A methionine on a strand of bacterial Cys-tRNA(Pro)/Cys-tRNA(Cys) deacylase marks the binding site on this target, with leucines and several lysines nearby. The binder is an 84-residue helical minibinder. All structures and binding effects described here are computed, and none has been measured.

Target sequence: MTPAIDLLIKANIKHTIHEYQHEASAQAYGIEAATKLNLDTRLVFKTLVAKLDSGKLVVAIIPVEEKLNMKALAKVAGVKKAAMASSQEVERSTGYVLGGVSPLGQKRPLLTYIDTSAEQLDQLYVSGGKRGLDIELTPSALLKLTRAQFAPLIA

Starting binder: SEERVKRMRENVEEFMGEIKEVRGKEIVKKFKAVKDGKERKKLLEATVLDLFNLYLMYYGGSPTAEELKEIKELIRKRLKELVS

A model of the two together, with the target as the first chain:
Amino acid sequence: MTPAIDLLIKANIKHTIHEYQHEASAQAYGIEAATKLNLDTRLVFKTLVAKLDSGKLVVAIIPVEEKLNMKALAKVAGVKKAAMASSQEVERSTGYVLGGVSPLGQKRPLLTYIDTSAEQLDQLYVSGGKRGLDIELTPSALLKLTRAQFAPLIA
Amino acid sequence: SEERVKRMRENVEEFMGEIKEVRGKEIVKKFKAVKDGKERKKLLEATVLDLFNLYLMYYGGSPTAEELKEIKELIRKRLKELVS
Repeated sequence: MTPAIDLLIKANIKHTIHEYQHEASAQAYGIEAATKLNLDTRLVFKTLVAKLDSGKLVVAIIPVEEKLNMKALAKVAGVKKAAMASSQEVERSTGYVLGGVSPLGQKRPLLTYIDTSAEQLDQLYVSGGKRGLDIELTPSALLKLTRAQFAPLIA
Repeated sequence: SEERVKRMRENVEEFMGEIKEVRGKEIVKKFKAVKDGKERKKLLEATVLDLFNLYLMYYGGSPTAEELKEIKELIRKRLKELVS
């Protein structure tokens, strides 16, 4: 059990758990998940942590094939600049290891943004908190559980 | 294709430029603290892997096996220049 799955069970949120055999040598983790689960990559989302120029950390949830647009993130966050968080900052703030970061059950409650491409989906997939573990749920459930807002993050 | 490879290289250069700007002083300081050649080589490879993983997380694009290899080599090259 991971903190993400514990949260879903405690909140009685409808979800489906997907497991796959991850390769220790795999390097594009979200793409591996989509391939192994035979999913359209547009349905599979990665969870990134960015650092705002204020020093504040925020979470961005975007499709696995896409690049996070730091200027777009800064704009929605109301700051001038955002940058990648360090591996240490990500692991300490979320309680997860890189490659298995879930938006659910994070150690600290961070402001969270979900890319607008999620709004139209019936279901999406996010990490369940470790490699080889993905969670399928609705965009509305994800939004509610993370207290996120939708925003354009990939343009 | 040639355009795909050109964009990949531009992305890696952009990434390493941001790393230099945001974390460059920290990285250089860490390498200066290591005097032993074997330990310095271990630090270099560990740092390359950390940066490579950060690149893959943030930049996406579904790189091929050959592109992954080139991305890592470009990161290694720029890191060596930074810490030399």

That methionine, target M84, initially meets F15 and E18 from the binder's helix 1 and Y58 from helix 2. The starting design serves as the current lead.

Candidate 1 combines E18I, E21Y, F52L and G61K. On helix 1, E18 rests on target M84 and E21 pairs with target K81. F52 on helix 2 lies against target Q27, and loop residue G61 bonds backbone to backbone with target E65. The candidate scores far below the current lead and yields no reliable pose. Losing the salt bridge may contribute, but the four replacements cannot be separated.

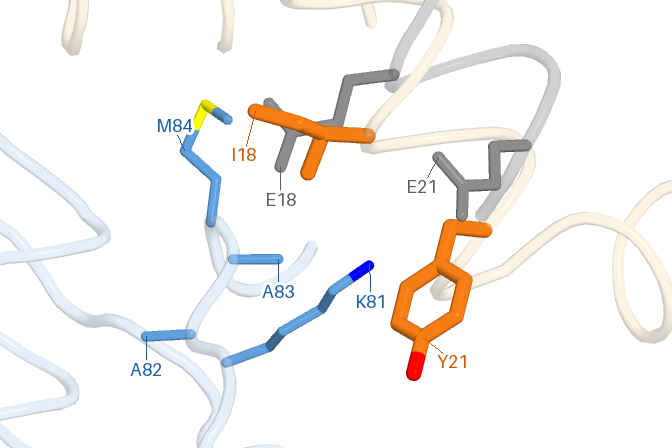
E18I and E21Y near target K81, A82, A83 and M84, with old side chains gray, new ones orange and target residues blue. The close-ups each come from a single predicted structure, whose polar contacts are dashed; the text goes by what most predictions agree on, which may be fewer bonds.

Candidate 2 carries I19T and M57L. I19 on helix 1 grazes target M84, while M57 on helix 2 sits against target L48 and L98 and hydrogen-bonds through its backbone to target K46. The pair is predicted to strengthen binding, and both enter the current lead. L57 keeps the methionine's contacts, and T19 has no lasting partner. Elsewhere, binder E18 reaches target A83 and binder D50 bonds to target S87. The less flexible leucine may suit this nonpolar patch, though either replacement could be responsible.

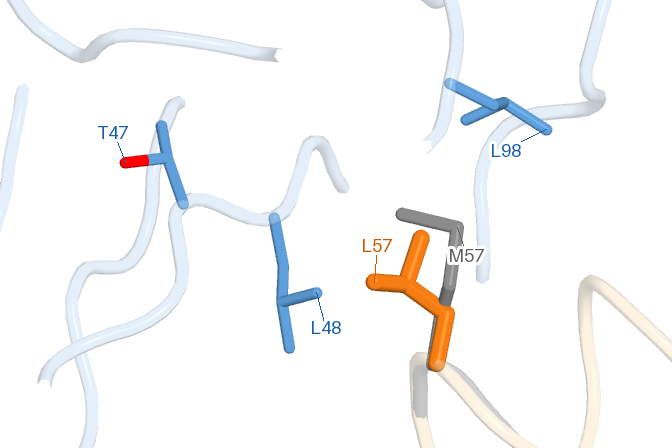
M57L beside target T47, L48 and L98.

Candidate 3 makes V22S, F52I, Y58F and G60N. V22 on helix 1 brushes target A83, F52 meets target Q27, and loop residue G60 lies loosely by target V64. Y58 nestles among target L48, M70 and M84 and bonds to the backbone of target V49. This set underperforms in silico. F58 keeps the packing without that bond, I52 leaves Q27, and N60 engages target A28, I31 and V64. Binder E18 and D50 also lose hydrogen bonds, so the cost may be spread across the interface.

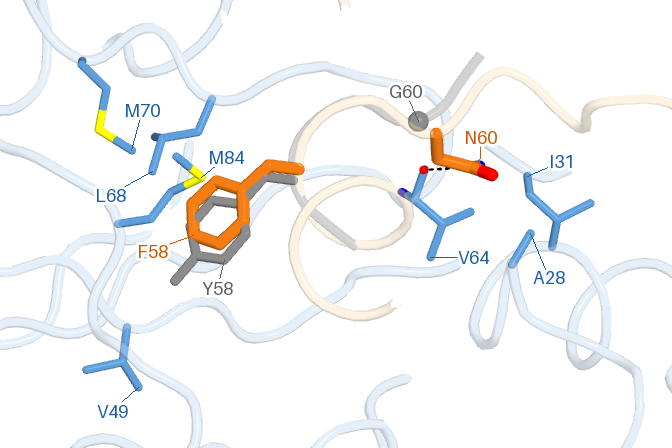
Y58F and G60N with target A28, I31, V49, V64, L68, M70 and M84.

Candidate 4 pairs G61S with L68D. G61 holds the backbone bond to target E65, and binder L68 on helix 3 skims target Q27. Predicted binding is much worse, with no trustworthy placement. The loop may need glycine's flexibility here, or a charge in place of leucine may unsettle helix 3.

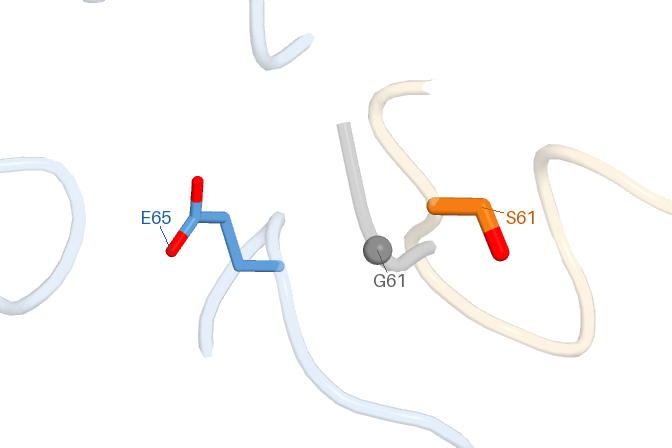
G61S by target E65, with the variant laid onto the earlier design's pose.

Candidate 5 introduces E18G and N53Y. E18 lies on target A83 and M84 and bonds to the latter's backbone, while N53 on helix 2 just reaches target Y29. The result falls far below the current lead, and its pose is uncertain. Glycine could destabilize helix 1, and tyrosine could crowd the interface.

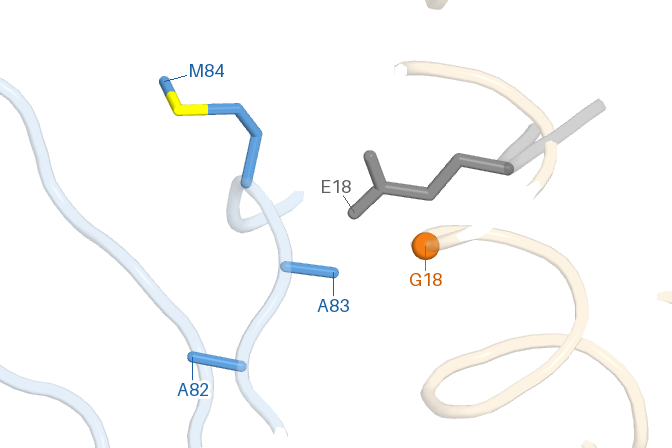
E18G opposite target A82, A83 and M84.

Candidate 6 applies E18Q to the same glutamate and D50P to the helix 2 residue that bonds with target S87. It is predicted to bind worse. Q18 only brushes target M70, A83 and M84, and P50 has no stable contact. Looser contact with the strand and proline's tendency to break helices are both plausible causes.

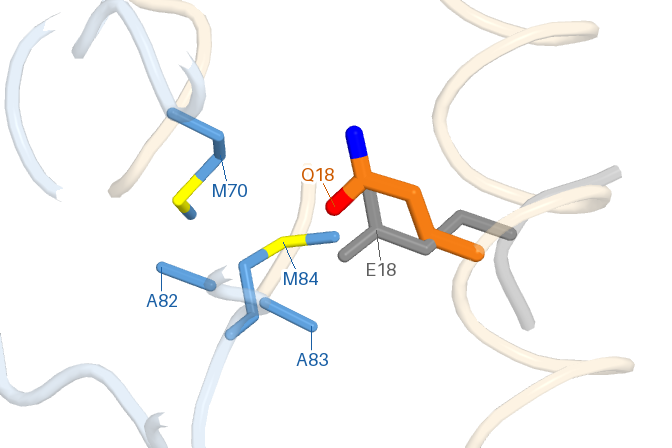
E18Q with target M70, A82, A83 and M84.

Candidate 7 brings E14D, D50S, F52V and L68V. E14 on helix 1 forms a salt bridge with target K67, D50 bonds to target S87, and binder F52 and, faintly, L68 touch target Q27. It scores below the current lead. S50 preserves the bond and V68 stays marginal, but D14 and V52 lose their partners. Aspartate may be too short to reach the lysine.

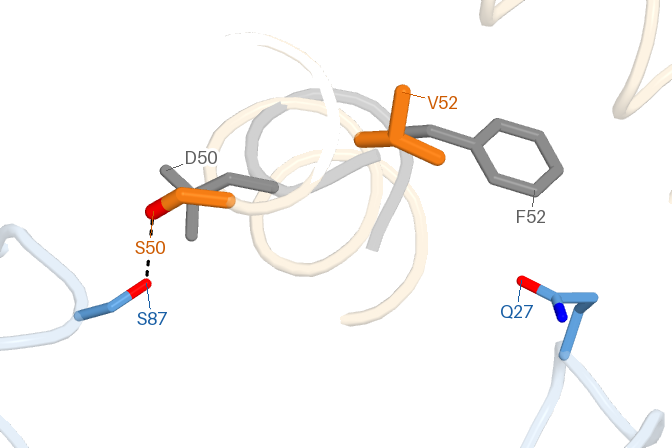
D50S and F52V with target Q27 and S87.

Candidate 8 uses E14Y and D50M, again replacing the partners of target K67 and S87. These replacements are predicted to weaken binding greatly, and no dependable pose emerges. Tyrosine cannot form the salt bridge and methionine is a poor hydrogen-bond partner, which may account for the drop.

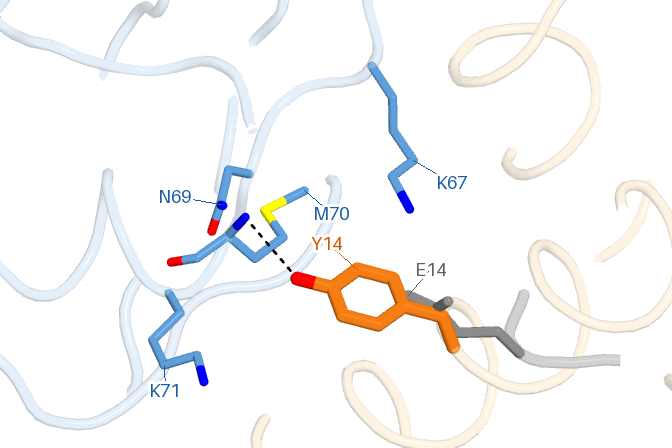
E14Y near target K67, N69, M70 and K71.

Candidate 9 has only D50E, lengthening the acid that bonds to target S87. Predicted binding is essentially unchanged, and the current lead keeps D50. E50 merely grazes the serine, which suggests that this hydrogen bond counts for little by itself.

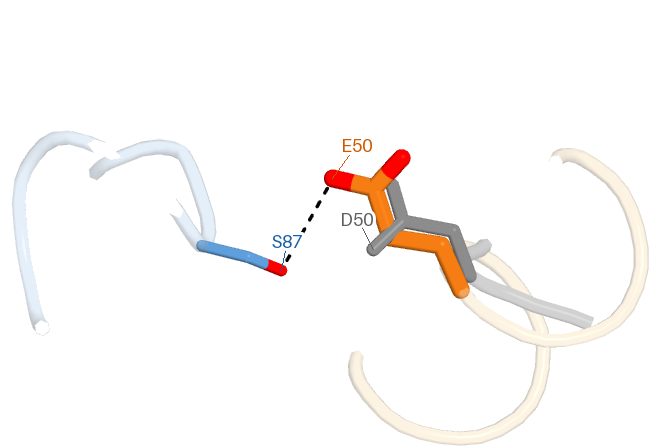
D50E next to target S87.

Candidate 10 joins E21D and Y59K. E21 pairs with target K81, and Y59 on helix 2 leans on target K67. It underperforms badly in silico, leaving no credible pose to inspect. A shorter acid may miss K81, and the new lysine may repel K67.

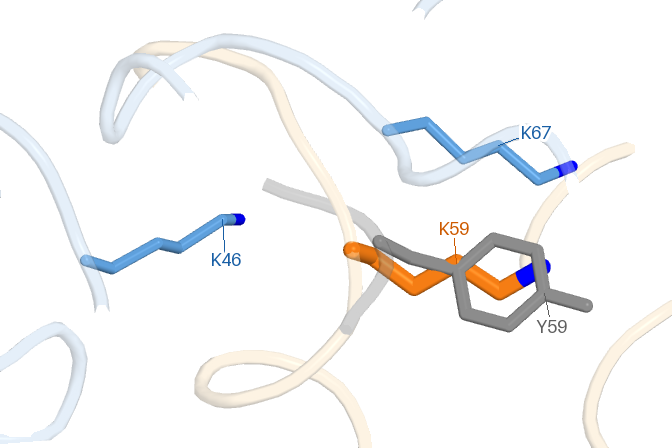
Y59K with target K46 and K67.

Candidate 11 makes the single replacement F52Q, removing the helix 2 ring that lies against target Q27. It scores far above the current lead and takes its place. Q52 has no persistent target contact. Binder V22 now packs against target K51 and K81, binder E18 moves from target A83 and the M84 backbone to target M70, and binder L57 loses target L48. The gain belongs to this replacement, but local contacts do not explain it. A polar, helix-friendly side chain may let the binder seat differently; leucine, isoleucine and valine appeared here only alongside other changes.

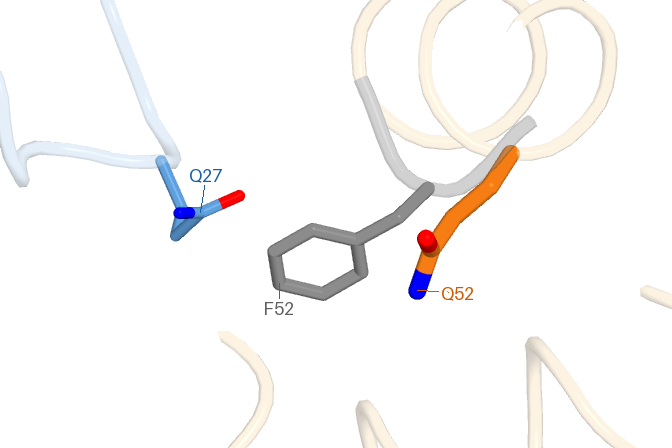
F52Q with target Q27.

Candidate 12 combines G17E, L56V, Y58K and G60S. G17 on helix 1 has no regular partner, L56 on helix 2 skims target Q27, and G60 lies lightly by target V64 and E65. Y58 contacts target K67, L68, M70 and M84, with a backbone bond to that L68. The candidate is predicted to bind better, and all four replacements pass into the current lead. K58 retains those contacts, probably because its long carbon chain can stand in for the ring. V56 settles on Q27, S60 bonds to the V64 backbone and presses on E65, and E17 stays free. The firmer loop contact may help, though no replacement is isolated.

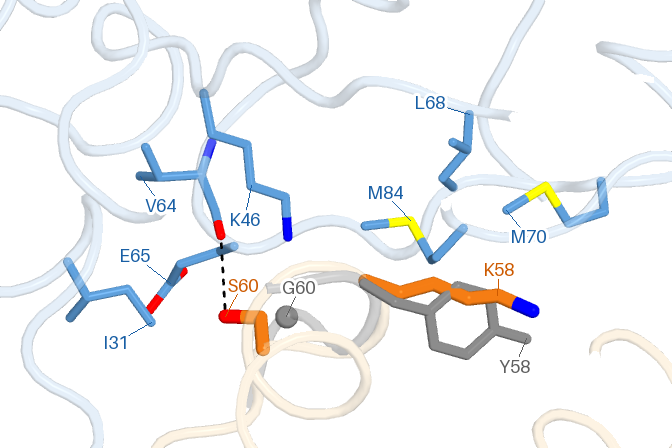
Y58K and G60S among target I31, K46, V64, E65, L68, M70 and M84.

Candidate 13 carries R23M, E26D, L57R and L68V. On helix 1, R23 bonds to the target M84 backbone and touches target S86, while E26 pairs with target K51. L57 covers target Y29, L48 and L98, and binder L68 meets target Q27. The set is predicted to weaken binding. M23 trades the arginine's contacts for K51, D26 keeps the salt bridge, and V68 loosens. R57 adds a bond to the target T47 backbone, but placing a charge against leucines may cost more than that returns.

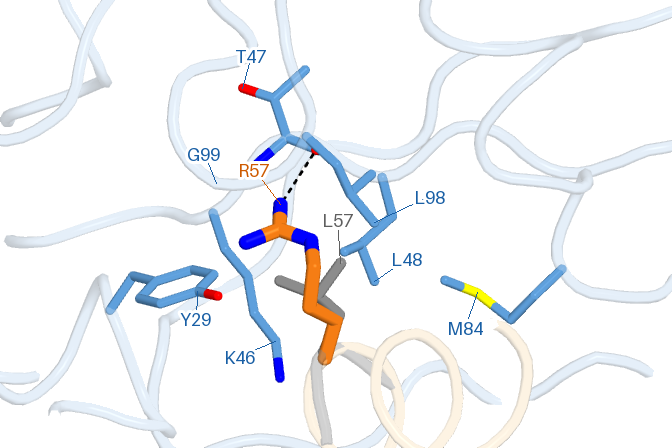
L57R with target Y29, K46, T47, L48, M84, L98 and G99.

Candidate 14 makes E18Q, R23K, E26M and L57A, at residues whose target partners include M70, M84, K51 and the L48/L98 patch, respectively. It scores below the current lead. Q18 and K23 keep M70 and M84, but M26 gives up the salt bridge and A57 no longer reaches either leucine. Those two losses are the likeliest explanation.

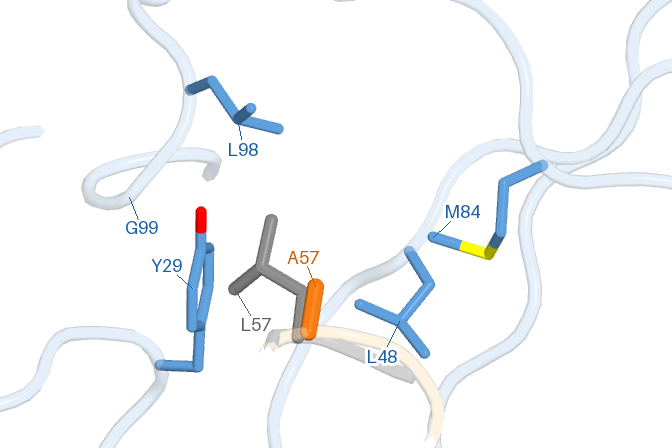
L57A with target Y29, L48, M84, L98 and G99.

Candidate 15 pairs V22W with E26K. V22 fits among target K51, K81, A82 and A83, and E26 bridges to K51 while lying near the like-charged target E89. It is predicted to bind far worse. W22 extends to target L52 and D53, yet binder F15, E18 and E21 lose packing on target M84, M70 and K81. K26 only grazes target Q88. The bulky ring may displace helix 1 while the charge reversal removes an anchor.

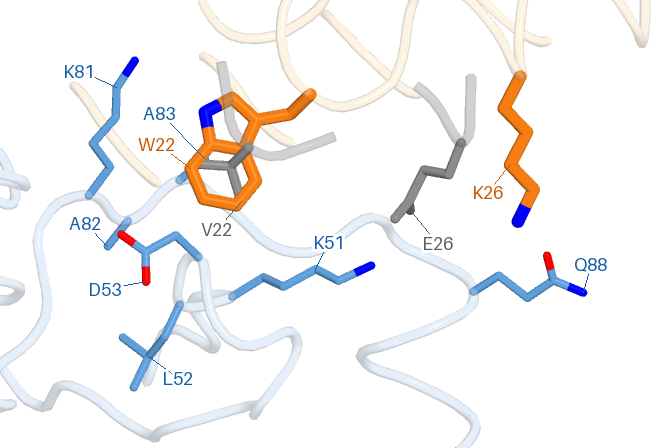
V22W and E26K with target K51, L52, D53, K81, A82, A83 and Q88.

Candidate 16 introduces E26L, K30M, K58A and P63K. E26 pairs with target K51, and K58 spans target K67, L68, M70 and M84. K30 on helix 1 and P63 in the loop lightly touch target Q88 and Q27, respectively. The candidate heavily underperforms in silico and cannot be placed with confidence. Removing both the salt bridge and the long side chain at 58 is a plausible cause.

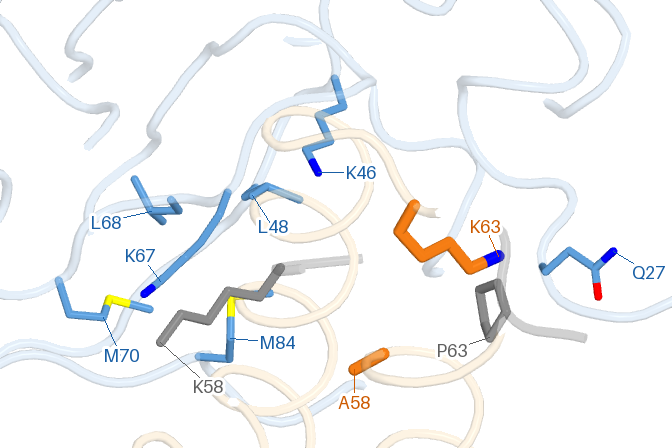
K58A and P63K laid onto the earlier design's pose, with target Q27, K46, L48, K67, L68, M70 and M84.

Candidate 17 brings E14R and T19D to helix 1, where E14 pairs with target K67 and T19 brushes target A83. Predicted binding is worse. R14 puts a positive charge beside the lysine, D19 remains peripheral, and binder R23 shifts from target M84 and S86 to target K51. Repulsion in place of attraction probably contributes, in keeping with the other candidates that changed E14.

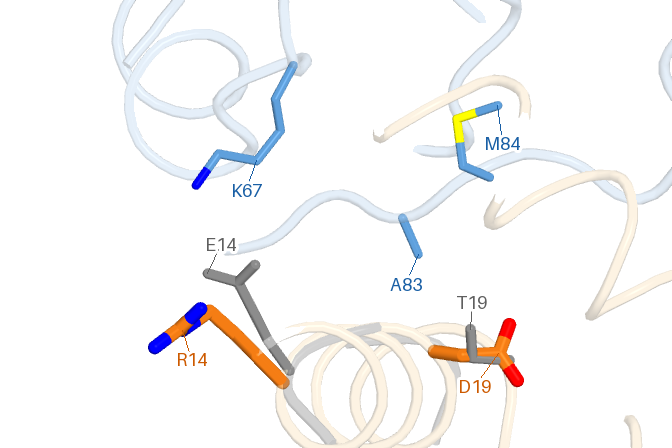
E14R and T19D with target K67, A83 and M84.

Candidate 18 combines E18D, V22L, N53S and S62D. E18 rests on target M70, and V22 on target K51 and K81 through A83. N53 skims target Y29 and L98, as loop residue S62 does target I31. It scores far below the current lead. The binder adopts a different pose in which none of the four new residues holds a contact. A disturbed fit along helix 1 may be the reason.

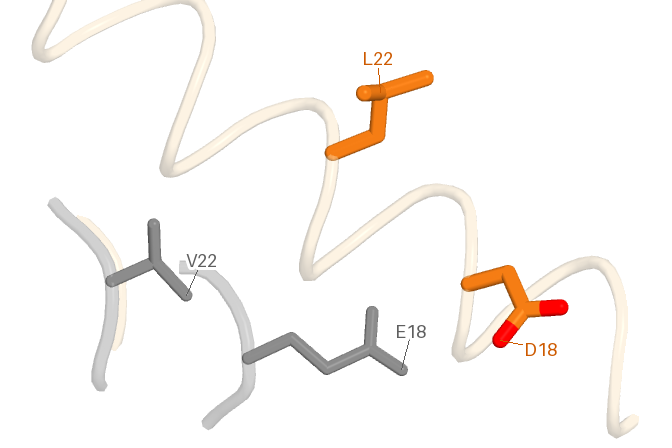
V22L and E18D, with the old binder laid onto the new pose and no target residue near enough to draw.

Candidate 19 makes only S62N, at the loop serine that grazes target I31. It scores about level with the current lead and is not adopted. N62 brushes target A28 instead, suggesting that this position bears little of the interface.

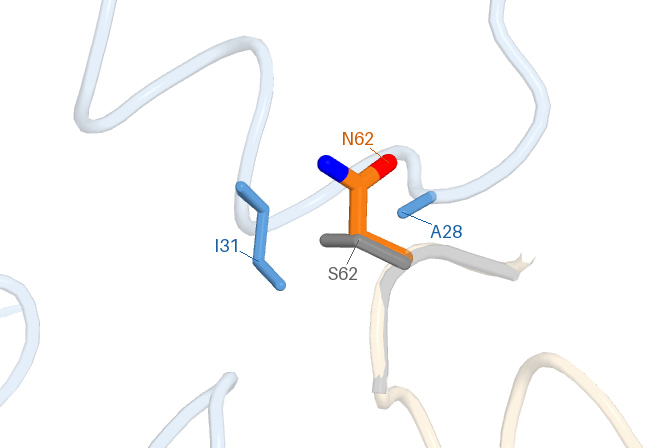
S62N near target A28 and I31.

The best design overall is candidate 12, which carries G17E, I19T, F52Q, L56V, M57L, Y58K and G60S. It is predicted to bind far better than the start, and its interface is modelled with confidence.

Final binder: SEERVKRMRENVEEFMEETKEVRGKEIVKKFKAVKDGKERKKLLEATVLDLQNLYVLKYSGSPTAEELKEIKELIRKRLKELVS

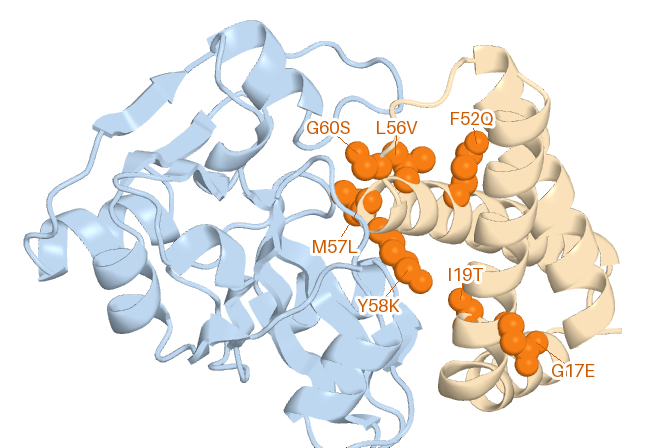
The whole final complex, with the target pale blue, the binder pale orange and side chains that differ from the start as orange spheres.

The predictions favor a binder that covers the nonpolar surface around target M84 and meets the surrounding lysines with acids. On helix 1, E14, E21 and E26 pair with target K67, K81 and K51. Binder F15 and E18 lie on target M84 and M70, a compact V22 fits against the strand, and R23 bonds to the M84 backbone.

On helix 2, the favored design sets L54 against target M84, A85 and L98, and L57 against target Y29, L48 and L98. Position 58 appears to need a side chain long enough to reach both methionines, though not necessarily a ring, and Y59 rests on target K67. Glutamine at 52 is the clearest single preference, despite lacking a stable contact. In the loop, the favored design has serine at 60 and glycine at 61, while positions 50 and 62 tolerate conservative changes.

The predictions disfavor positive charge at binder positions 14, 26 and 59, added bulk at 22, shortening at 14, 18, 57 or 58, and helix-breaking residues at the interface. These cautions come from combined replacements, so each is less certain than the preference for Q52.